# Shaping a minibinder for a bacterial aminotransferase

The target is a bacterial branched-chain amino acid aminotransferase, and the chain used here may be just one domain of it. Its binding site combines an exposed strand, a neighbouring helical surface and nearby loops.

Target sequence: MSDVYLNGEFIAAEKASISVFDQGFLYGDGIFESFRSVGDHLYQFSHHYRRLVQSAEALNYLIPYTQAELEEVLIELRRRNNLRDVYYRITITRGRGEIGFQRSINNDLTCLIIGR

Starting binder, 93 residues: SDDDDAAAIAEALAQLEKKANAIAAILASDDDSEPGVHAREIIEVDGKTFVGYISVIVDPDDDGFLITTIKLILVDENGNVLKTLDLTRREKR

Here is the predicted structure of the unmutated complex.
């Protein structure tokens, strides 16, 4: 049984859900980064965070986390899952949107972190 | 006219390619991660609406190579596929 981090909450993976109107689900509108840790050591995370922000800027996303905030989340996720070494994936989507051809201009992104 | 439609499609595709290449430049890195961007772009040209889909994923292949997957789809407002491009490349790091 593993927890994921979804939209500010640590939650059991089988209970985690996203909206059927999530634009990542509907259209693939999203970004991701993957990286590893050994214990609390996150390999090259400053680089991964910087690139995540650059990817977000290309899609006009506003990442709602500082690097330090994400580091705390990653470390806590490892501890909750009783893992020593982790392969993380951060996925951010545009979140819920309208059906149609207009881009939503809100910042209610879907932020998902899975560690295995 | 057909000529006007073709010009608008060409312009929409050019805008999509420009953005895809900018994204690929952001994702290009000499590390062992697998970053990616999937974008849905709404493009207006001469009063016509197009939807462009961009997928850019970077994978390290083996020692010395980087695979950049770049796929583009341009559709009209009714969902008809107008163009599909695969600009995937394999480059020495």
């Amino acid at each position: 049984m593993s927890d994921v981090y979804l939209n500010g909450e640590f939650i059991a993976a089988e209970k985690a859900s996203i909206s059927v109107f999530d634009q990542g689900f509907l259209y693939g509108d999203g970004i991701f980064e993957s990286f590893r840790s050994v214990g609390d050591h996150l390999y090259q995370f400053s680089h991964h965070y910087r690139r995540l922000v650059q990817s977000a800027e290309a899609l006009n996303y506003l990442i709602p986390y500082t690097q330090a905030e994400l580091e705390e989340v990653l470390i806590e996720l490892r501890r909750r899952n009783n893992l020593r070494d982790v392969y993380y994936r951060i996925t951010i989507t545009r979140g819920r949107g309208e059906i149609g051809f207009q881009r939503s201009i809100n910042n209610d992104l879907t932020c998902l972190i899975i560690g295995r | 006219s057909d000529d006007d439609d073709a010009a608008a499609i060409a312009e929409a595709l050019a805008q999509l390619e420009k953005k895809a290449n900018a994204i690929a430049a952001i994702l290009a890195s000499d590390d062992d991660s697998e970053p990616g961007v999937h974008a849905r772009e709404i493009i207006e040209v001469d009063g016509k609406t197009f939807v462009g889909y961009i997928s850019v994923i970077v994978d390290p292949d083996d020692d010395g190579f980087l695979i950049t997957t770049i796929k583009l789809i341009l559709v009209d407002e009714n969902g008809n596929v107008l163009k599909t491009l695969d600009l995937t490349r394999r480059e020495k790091r």

All structures and binding effects here come from computation, and none from measurement.

At the start, the binder's first strand pairs with the target's: Gly36 and His38 form backbone hydrogen bonds with target Phe32 and Gly30. The binder's first helix and the following loop lie near target Arg51, while its Val51 rests against target Phe101.

Each step makes replacements in the parent sequence, the best design so far. Residues belong to the binder unless marked as the target's.

## Step 1

Q: What happens with alanine in place of Asp32, arginine in place of Glu34, glutamine in place of His38 and methionine in place of Arg40?

A: Predicted affinity is far lower, and the parent stays. In the parent, Asp32 forms a salt bridge with target Arg36, Glu34 hydrogen-bonds to target Tyr87, His38 pairs with target Gly30, and Arg40 reaches target Tyr27, Gly100 and Arg103. The variant cannot be placed reliably, and no single replacement can be blamed.

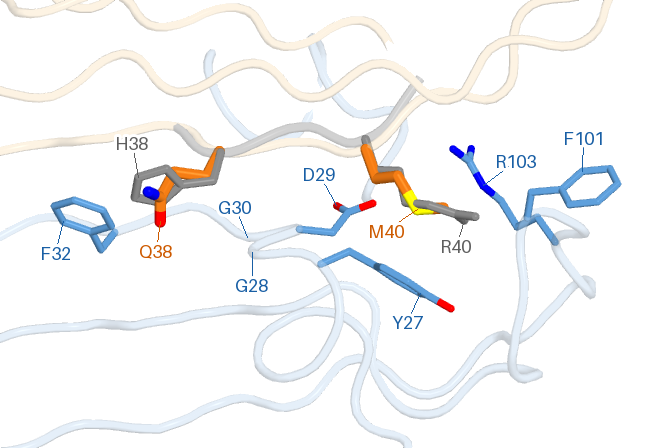
Methionine replaces Arg40 and glutamine replaces His38 near target Tyr27, Gly30 and Phe101, with old side chains gray, new ones orange and target residues blue. Only one of the repeated predictions is pictured each time, with dashes for its possible hydrogen bonds; only those that persist from model to model count as bonds in the text.

## Step 2

Q: How does alanine fare in place of both Asp3 and Ser33?

A: The modelled interface improves, and both replacements are carried forward. Loop residue 33 trades a hydrogen bond to target Arg51 for packing against target His48, and Glu34 gains a backbone bond with target Ser34. That may extend the strand pairing, although helix position 3, which has no stable contact, could contribute indirectly.

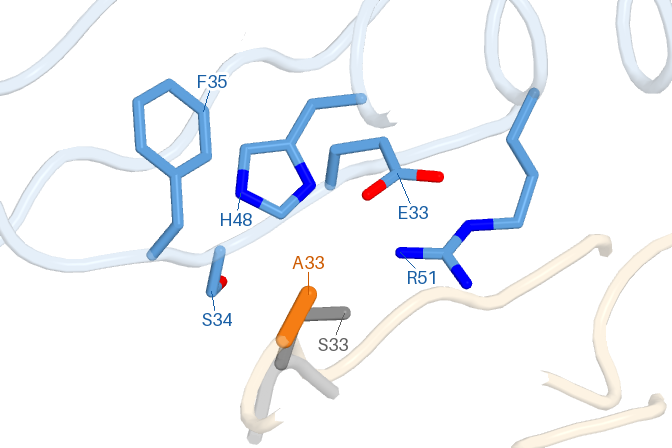
Alanine replaces Ser33 near target Ser34, His48 and Arg51.

## Step 3

Q: What about lysine in place of Leu85 and glutamine in place of Glu91?

A: The pair is predicted to be harmless but brings no gain, so it is dropped. Both positions sit on the fourth strand, without lasting target contact before or after.

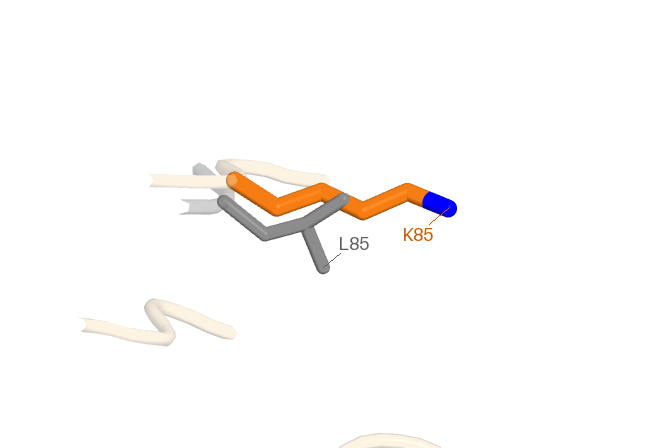
Lysine replaces Leu85, with no target residue close enough to draw.

## Step 4

Q: What does lysine in place of Glu41 do?

A: It is predicted to impair binding and is set aside. Neither side chain at this first-strand position holds a steady contact, and Leu27 even gains a backbone hydrogen bond to target Arg51. The contacts do not explain the loss, though repulsion from nearby target Arg103 is conceivable.

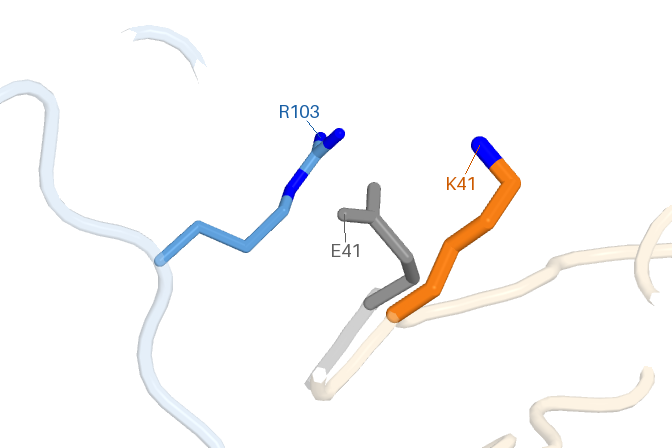
Lysine replaces Glu41 near target Arg103.

## Step 5

Q: How does glutamine in place of Glu91 fare alone?

A: Predicted affinity is about the same, and the parent stands. Position 91 remains outside the interface. Elsewhere, Asp31 hydrogen-bonds to target His48, Glu41 forms a salt bridge with target Arg103 and Ile42 meets target Phe101, without evident benefit.

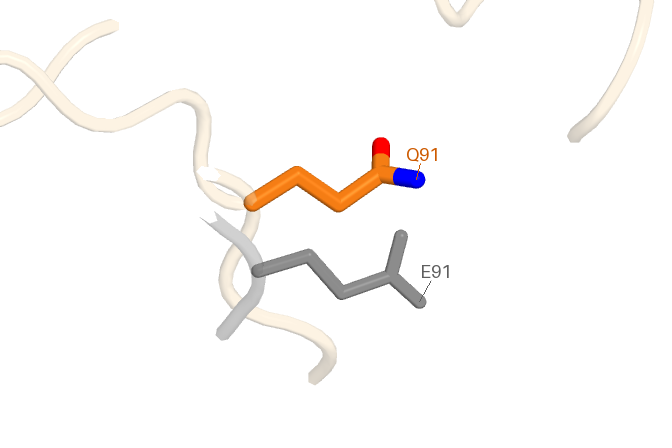
Glutamine replaces Glu91, too far from the target for its residues to appear.

## Step 6

Q: What follows from valine in place of Ile23, tyrosine in place of Glu34, alanine in place of Val37 and phenylalanine in place of His38?

A: The modelled interface deteriorates sharply, and the set is discarded. Val37 nestles among target Ile31, Ser55 and Leu59, whereas alanine only grazes that area, plausibly leaving a hydrophobic gap. Tyr34 keeps the backbone pairing but loses the bond to target Tyr87, and Ser29 loses its bond to target Arg51. Phe38 stays paired and Val23 settles against target Leu59, but the individual effects cannot be separated.

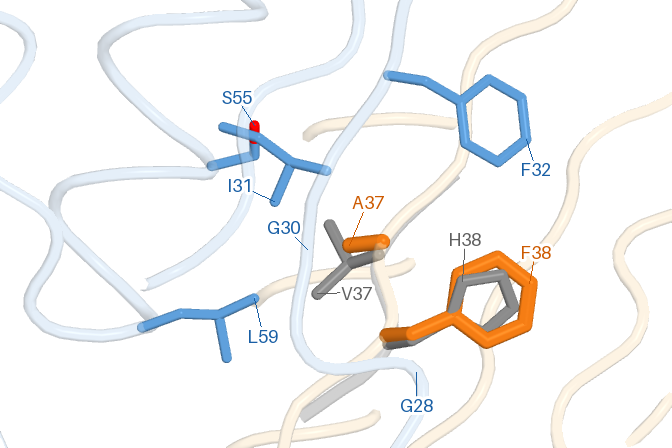
Phenylalanine replaces His38 and alanine replaces Val37 near target Ile31, Phe32, Ser55 and Leu59.

## Step 7

Q: What comes of aspartate in place of Glu34 and glycine in place of Ala39?

A: The variant is far inferior by the score and is not kept. The shorter Asp34 loses the hydrogen bonds to target Ser34 and Tyr87, while Gly39 lacks the methyl group that rested on target Leu59. Glycine's flexibility may also loosen the strand. Ile57 leaves target Phe32, although Ile23 gains contact with target Ala58.

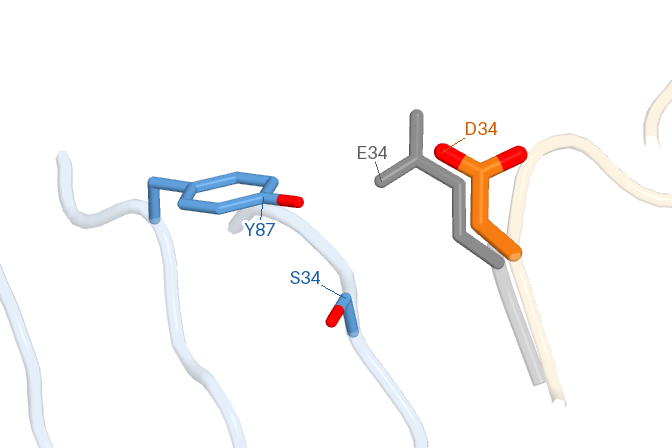
Aspartate replaces Glu34 beside target Ser34 and Tyr87.

## Step 8

Q: How about arginine in place of Lys19 and glutamine in place of Glu34?

A: Predicted affinity is lower, so the parent remains. Helix residue 19 still bonds to the backbone of target Ala58, and residue 34 still bonds to target Ser34 and Tyr87. These unchanged contacts offer no explanation; the lost negative charge or the bulkier arginine might matter.

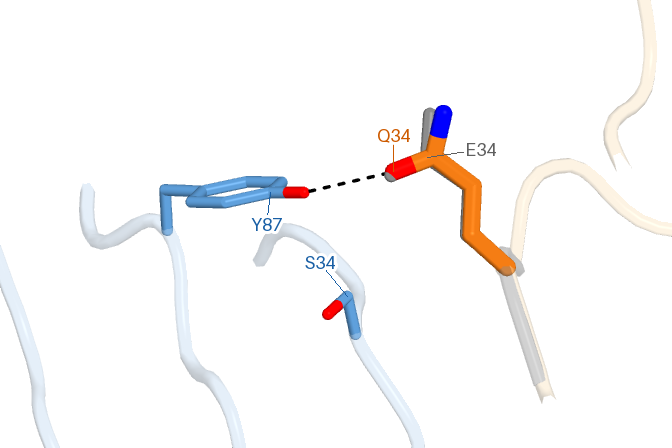
Glutamine replaces Glu34 beside target Ser34 and Tyr87.

## Step 9

Q: What happens with alanine in place of Pro35 and glutamine in place of Glu17, Lys71 and Glu91?

A: The combination is predicted to improve binding and becomes the parent sequence. Pro35 leaned on target Arg51, whereas Ala35 lies against target Glu33. Neighbouring Glu34 gains packing with target Phe32 and a salt bridge with target Arg89. The Leu27 backbone bonds to target Arg51, while Ile57 leaves target Phe32.

None of the glutamines makes steady target contact. Removing proline's rigid ring may let the start of the strand settle, but that replacement is not tested alone.

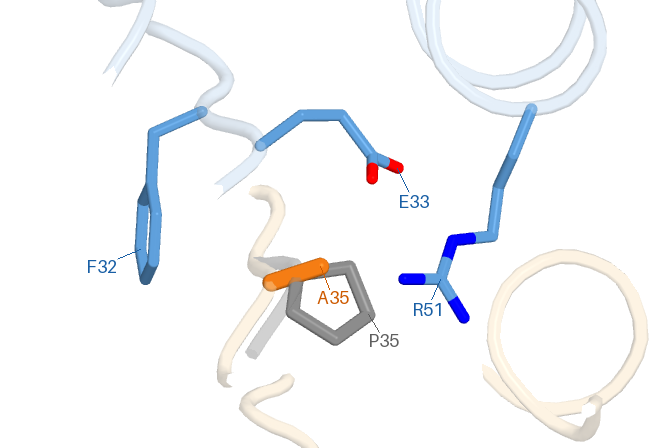
Alanine replaces Pro35 near target Phe32, Glu33 and Arg51.

## Step 10

Q: What do proline in place of Tyr53 and leucine in place of Glu77 do?

A: They are predicted to be very harmful and are dropped. Leu77 packs more closely against target Phe101 and Ala39 meets target Leu59, but position 53 loses its light touch on target Tyr27 and Phe101, and Glu34 loses its salt bridge. Proline lacks a backbone amide hydrogen, so it may disrupt the binder's second strand.

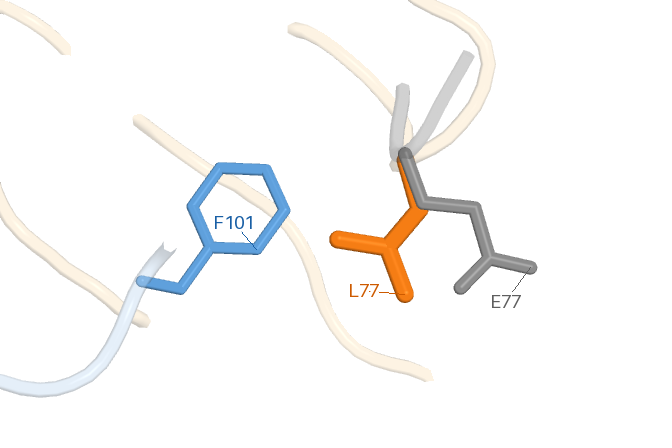
Leucine replaces Glu77 beside target Phe101.

## Step 11

Q: What about glutamine in place of Leu27, leucine in place of Glu34 and Val58, and isoleucine in place of Arg40?

A: Predicted affinity falls steeply, leaving the parent unchanged. No dependable bound arrangement emerges, so only the old contacts offer clues. Hydrophobic side chains cannot reproduce the Glu34 salt bridge with target Arg89 or the Arg40 hydrogen bond to target Gly100. Leu27 and, faintly, Val58 also touched target Arg51.

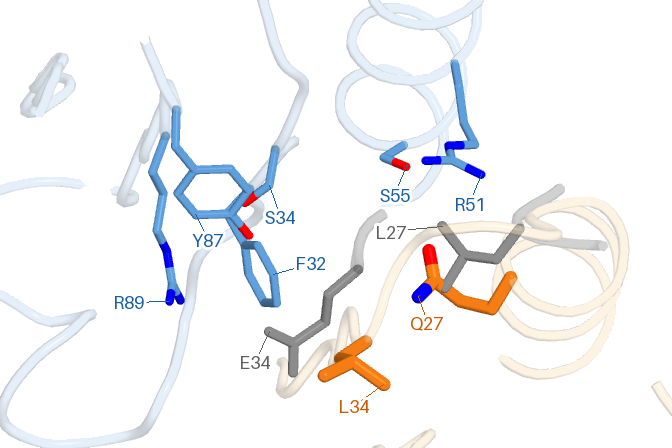
Leucine replaces Glu34 and glutamine replaces Leu27 near target Ser34, Arg51 and Arg89.

## Step 12

Q: What follows from alanine in place of Leu27 and Glu77, lysine in place of Asp30 and tyrosine in place of Val51?

A: This set is predicted to impair binding severely and is rejected. The variant's position on the target is uncertain. Shortening Leu27 may remove packing against target Arg51, and tyrosine may crowd target Phe101 where valine fitted. Asp30 and Glu77 had only skimmed target His47 and Phe101, respectively.

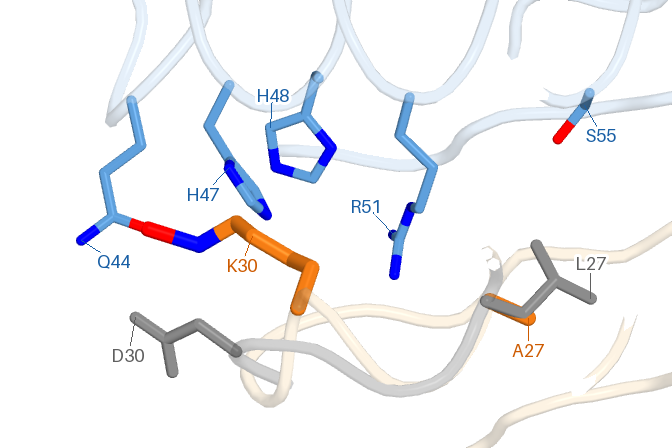
Lysine replaces Asp30 and alanine replaces Leu27 near target His47, His48 and Arg51.

## Step 13

Q: How do valine in place of Ala33 and lysine in place of Arg40 fare?

A: The modelled interface deteriorates greatly, and neither is kept. Val33 still touches target Ser34 and adds target Tyr87. Lys40 retains target Tyr27 but loses both the packing against target Phe101 and the hydrogen bond to target Gly100. This suggests that arginine's reach and flat guanidinium group matter beyond its charge, though valine may share the blame.

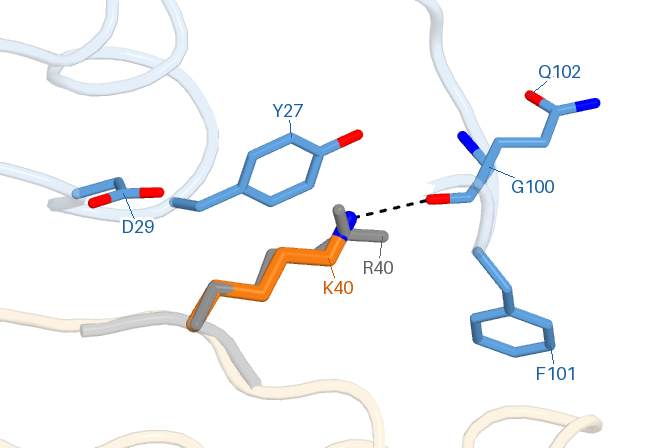
Lysine replaces Arg40 among target Tyr27, Gly100 and Phe101.

## Step 14

Q: What does phenylalanine in place of His38 do alone?

A: It is predicted to be about neutral, and the parent stays. The new ring preserves contact with target Gly28 and backbone pairing with target Gly30, and adds packing against target Phe32. Glu41 also gains a salt bridge with target Arg103. This tolerance suggests that the other replacements drove the loss in step 6.

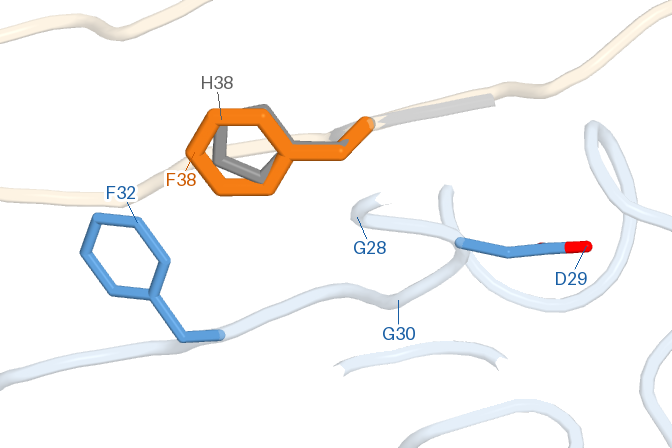
Phenylalanine replaces His38 near target Gly28, Gly30 and Phe32.

## Step 15

Q: What comes of alanine in place of Gly36, tryptophan in place of Val37 and phenylalanine in place of Ala39 and Tyr53?

A: The result is far inferior by the score and is discarded. No trustworthy complex is obtained. Gly36 paired with target Phe32 and Val37 fitted against target Ile31, Ser55 and Leu59, while Ala39 and Tyr53 made only glancing contacts. Added bulk along the first strand may keep the backbones apart.

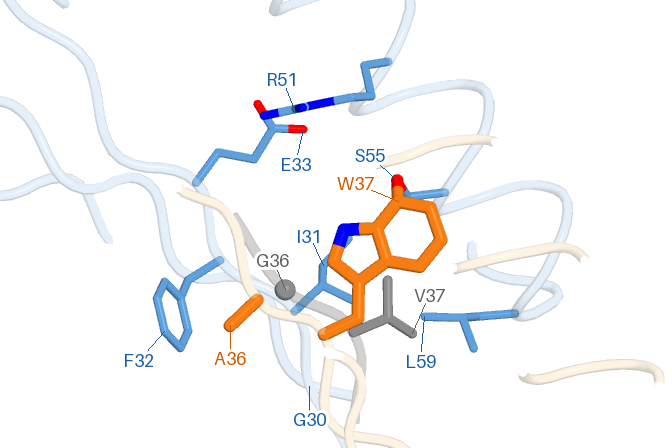
Tryptophan replaces Val37 and alanine replaces Gly36 near target Ile31, Phe32, Ser55 and Leu59.

## Step 16

Q: How about proline in place of Lys19, glutamine in place of Ala33, isoleucine in place of Ala35 and lysine in place of Arg40?

A: Predicted affinity is much lower, so the parent is retained. With no reliable placement, the causes are conjecture. Proline may kink the helix and cannot supply lysine's bond to target Ala58. Larger residues at 33 and 35 may crowd target Ser34 and Glu33, and Lys40 may again miss target Gly100.

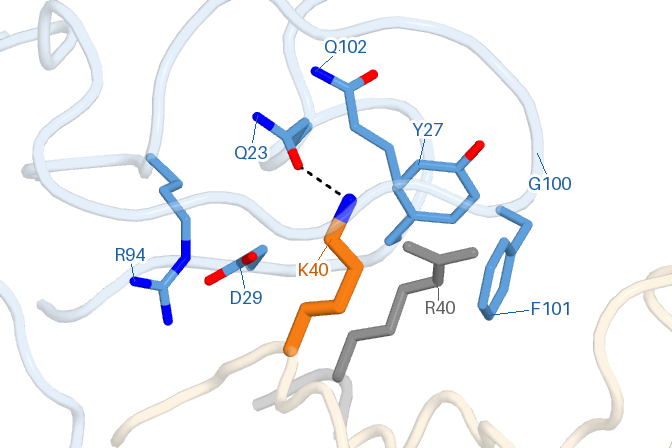
Lysine replaces Arg40 near target Tyr27, Asp29, Gly100 and Phe101.

## Step 17

Q: What happens with serine in place of Ala33?

A: This return to the starting residue is predicted to be helpful and is carried forward. Alanine simply rested against target Ser34. Serine adds a hydroxyl, and the residue now hydrogen-bonds to the target's Ser34 backbone, His48 and Arg51 while touching target Phe35. Asp30 also engages target His47 and His48. These gains apparently outweigh its approach to the like-charged target Glu33 and the loss of the Glu34 salt bridge.

Step 2 removed this serine, so either the Asp3 replacement supplied that gain or the surroundings, perhaps through Ala35, now suit serine better.

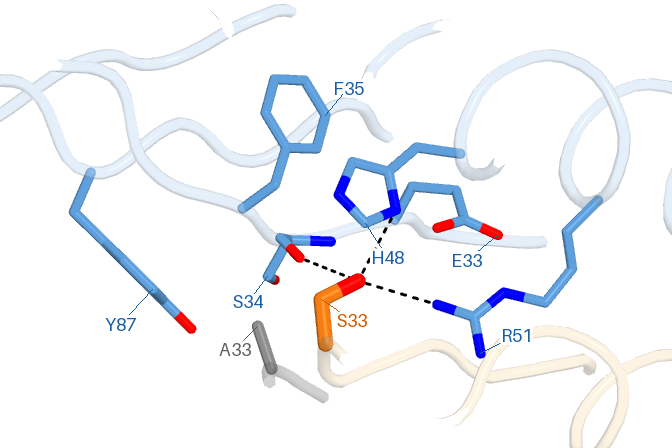
Serine replaces Ala33 among target Ser34, Phe35, His48 and Arg51.

## Step 18

Q: What does glutamine in place of Glu44 do?

A: Predicted binding is essentially unchanged, and the replacement is not adopted. This first-strand position has no persistent target contact with either side chain. The Arg40 backbone gains a hydrogen bond to target Arg103, without apparent advantage.

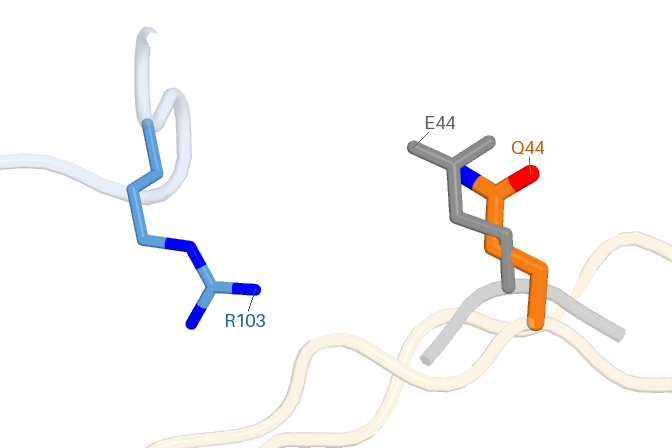
Glutamine replaces Glu44 near target Arg103.

## What this target wants

The best design comes from step 17, and its predicted affinity is far higher than the start's, with a confidently modelled interface. It carries alanine in place of Asp3 and Pro35, and glutamine in place of Glu17, Lys71 and Glu91.

Final sequence: SDADDAAAIAEALAQLQKKANAIAAILASDDDSEAGVHAREIIEVDGKTFVGYISVIVDPDDDGFLITTIQLILVDENGNVLKTLDLTRRQKR

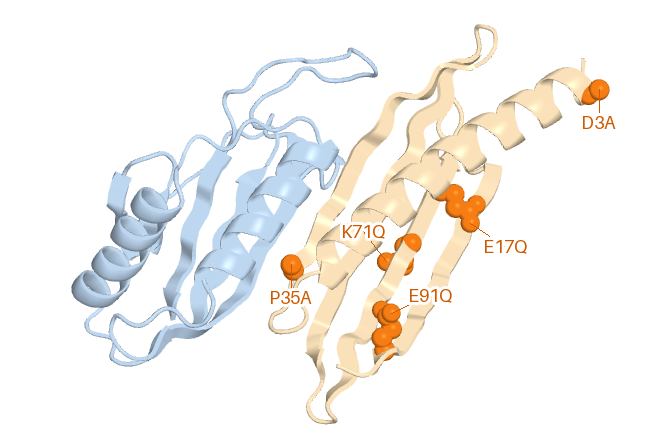
The final complex shows the target in pale blue and the binder in pale orange, with side chains that differ from the start as orange spheres.

The predictions favor backbone pairing from binder positions 34, 36 and 38 to target Ser34, Phe32 and Gly30. Between these they favor compact residues: alanine at 35, and valine at 37 against target Ile31, Ser55 and Leu59. Glycine stays at 36, while 38 accepts histidine or phenylalanine. Every variant lacking Glu34 or Arg40 fares worse, though always alongside other replacements.

At one end of the strand, the models favor a small hydrogen-bonding residue, Ser33, with acidic Asp30 and hydrophobic Leu27 around target His48 and Arg51. At the other, they favor Arg40 reaching target Tyr27 and Gly100, with aliphatic Ile42 and Val51 against target Phe101. Lys19 and Ile26 add helix contacts with target Ala58 and Gln54.

The predictions argue against lysine at 41 and, on evidence from combined replacements, against shrinking or greatly enlarging residues 37 and 39, or putting proline within the first helix or second strand.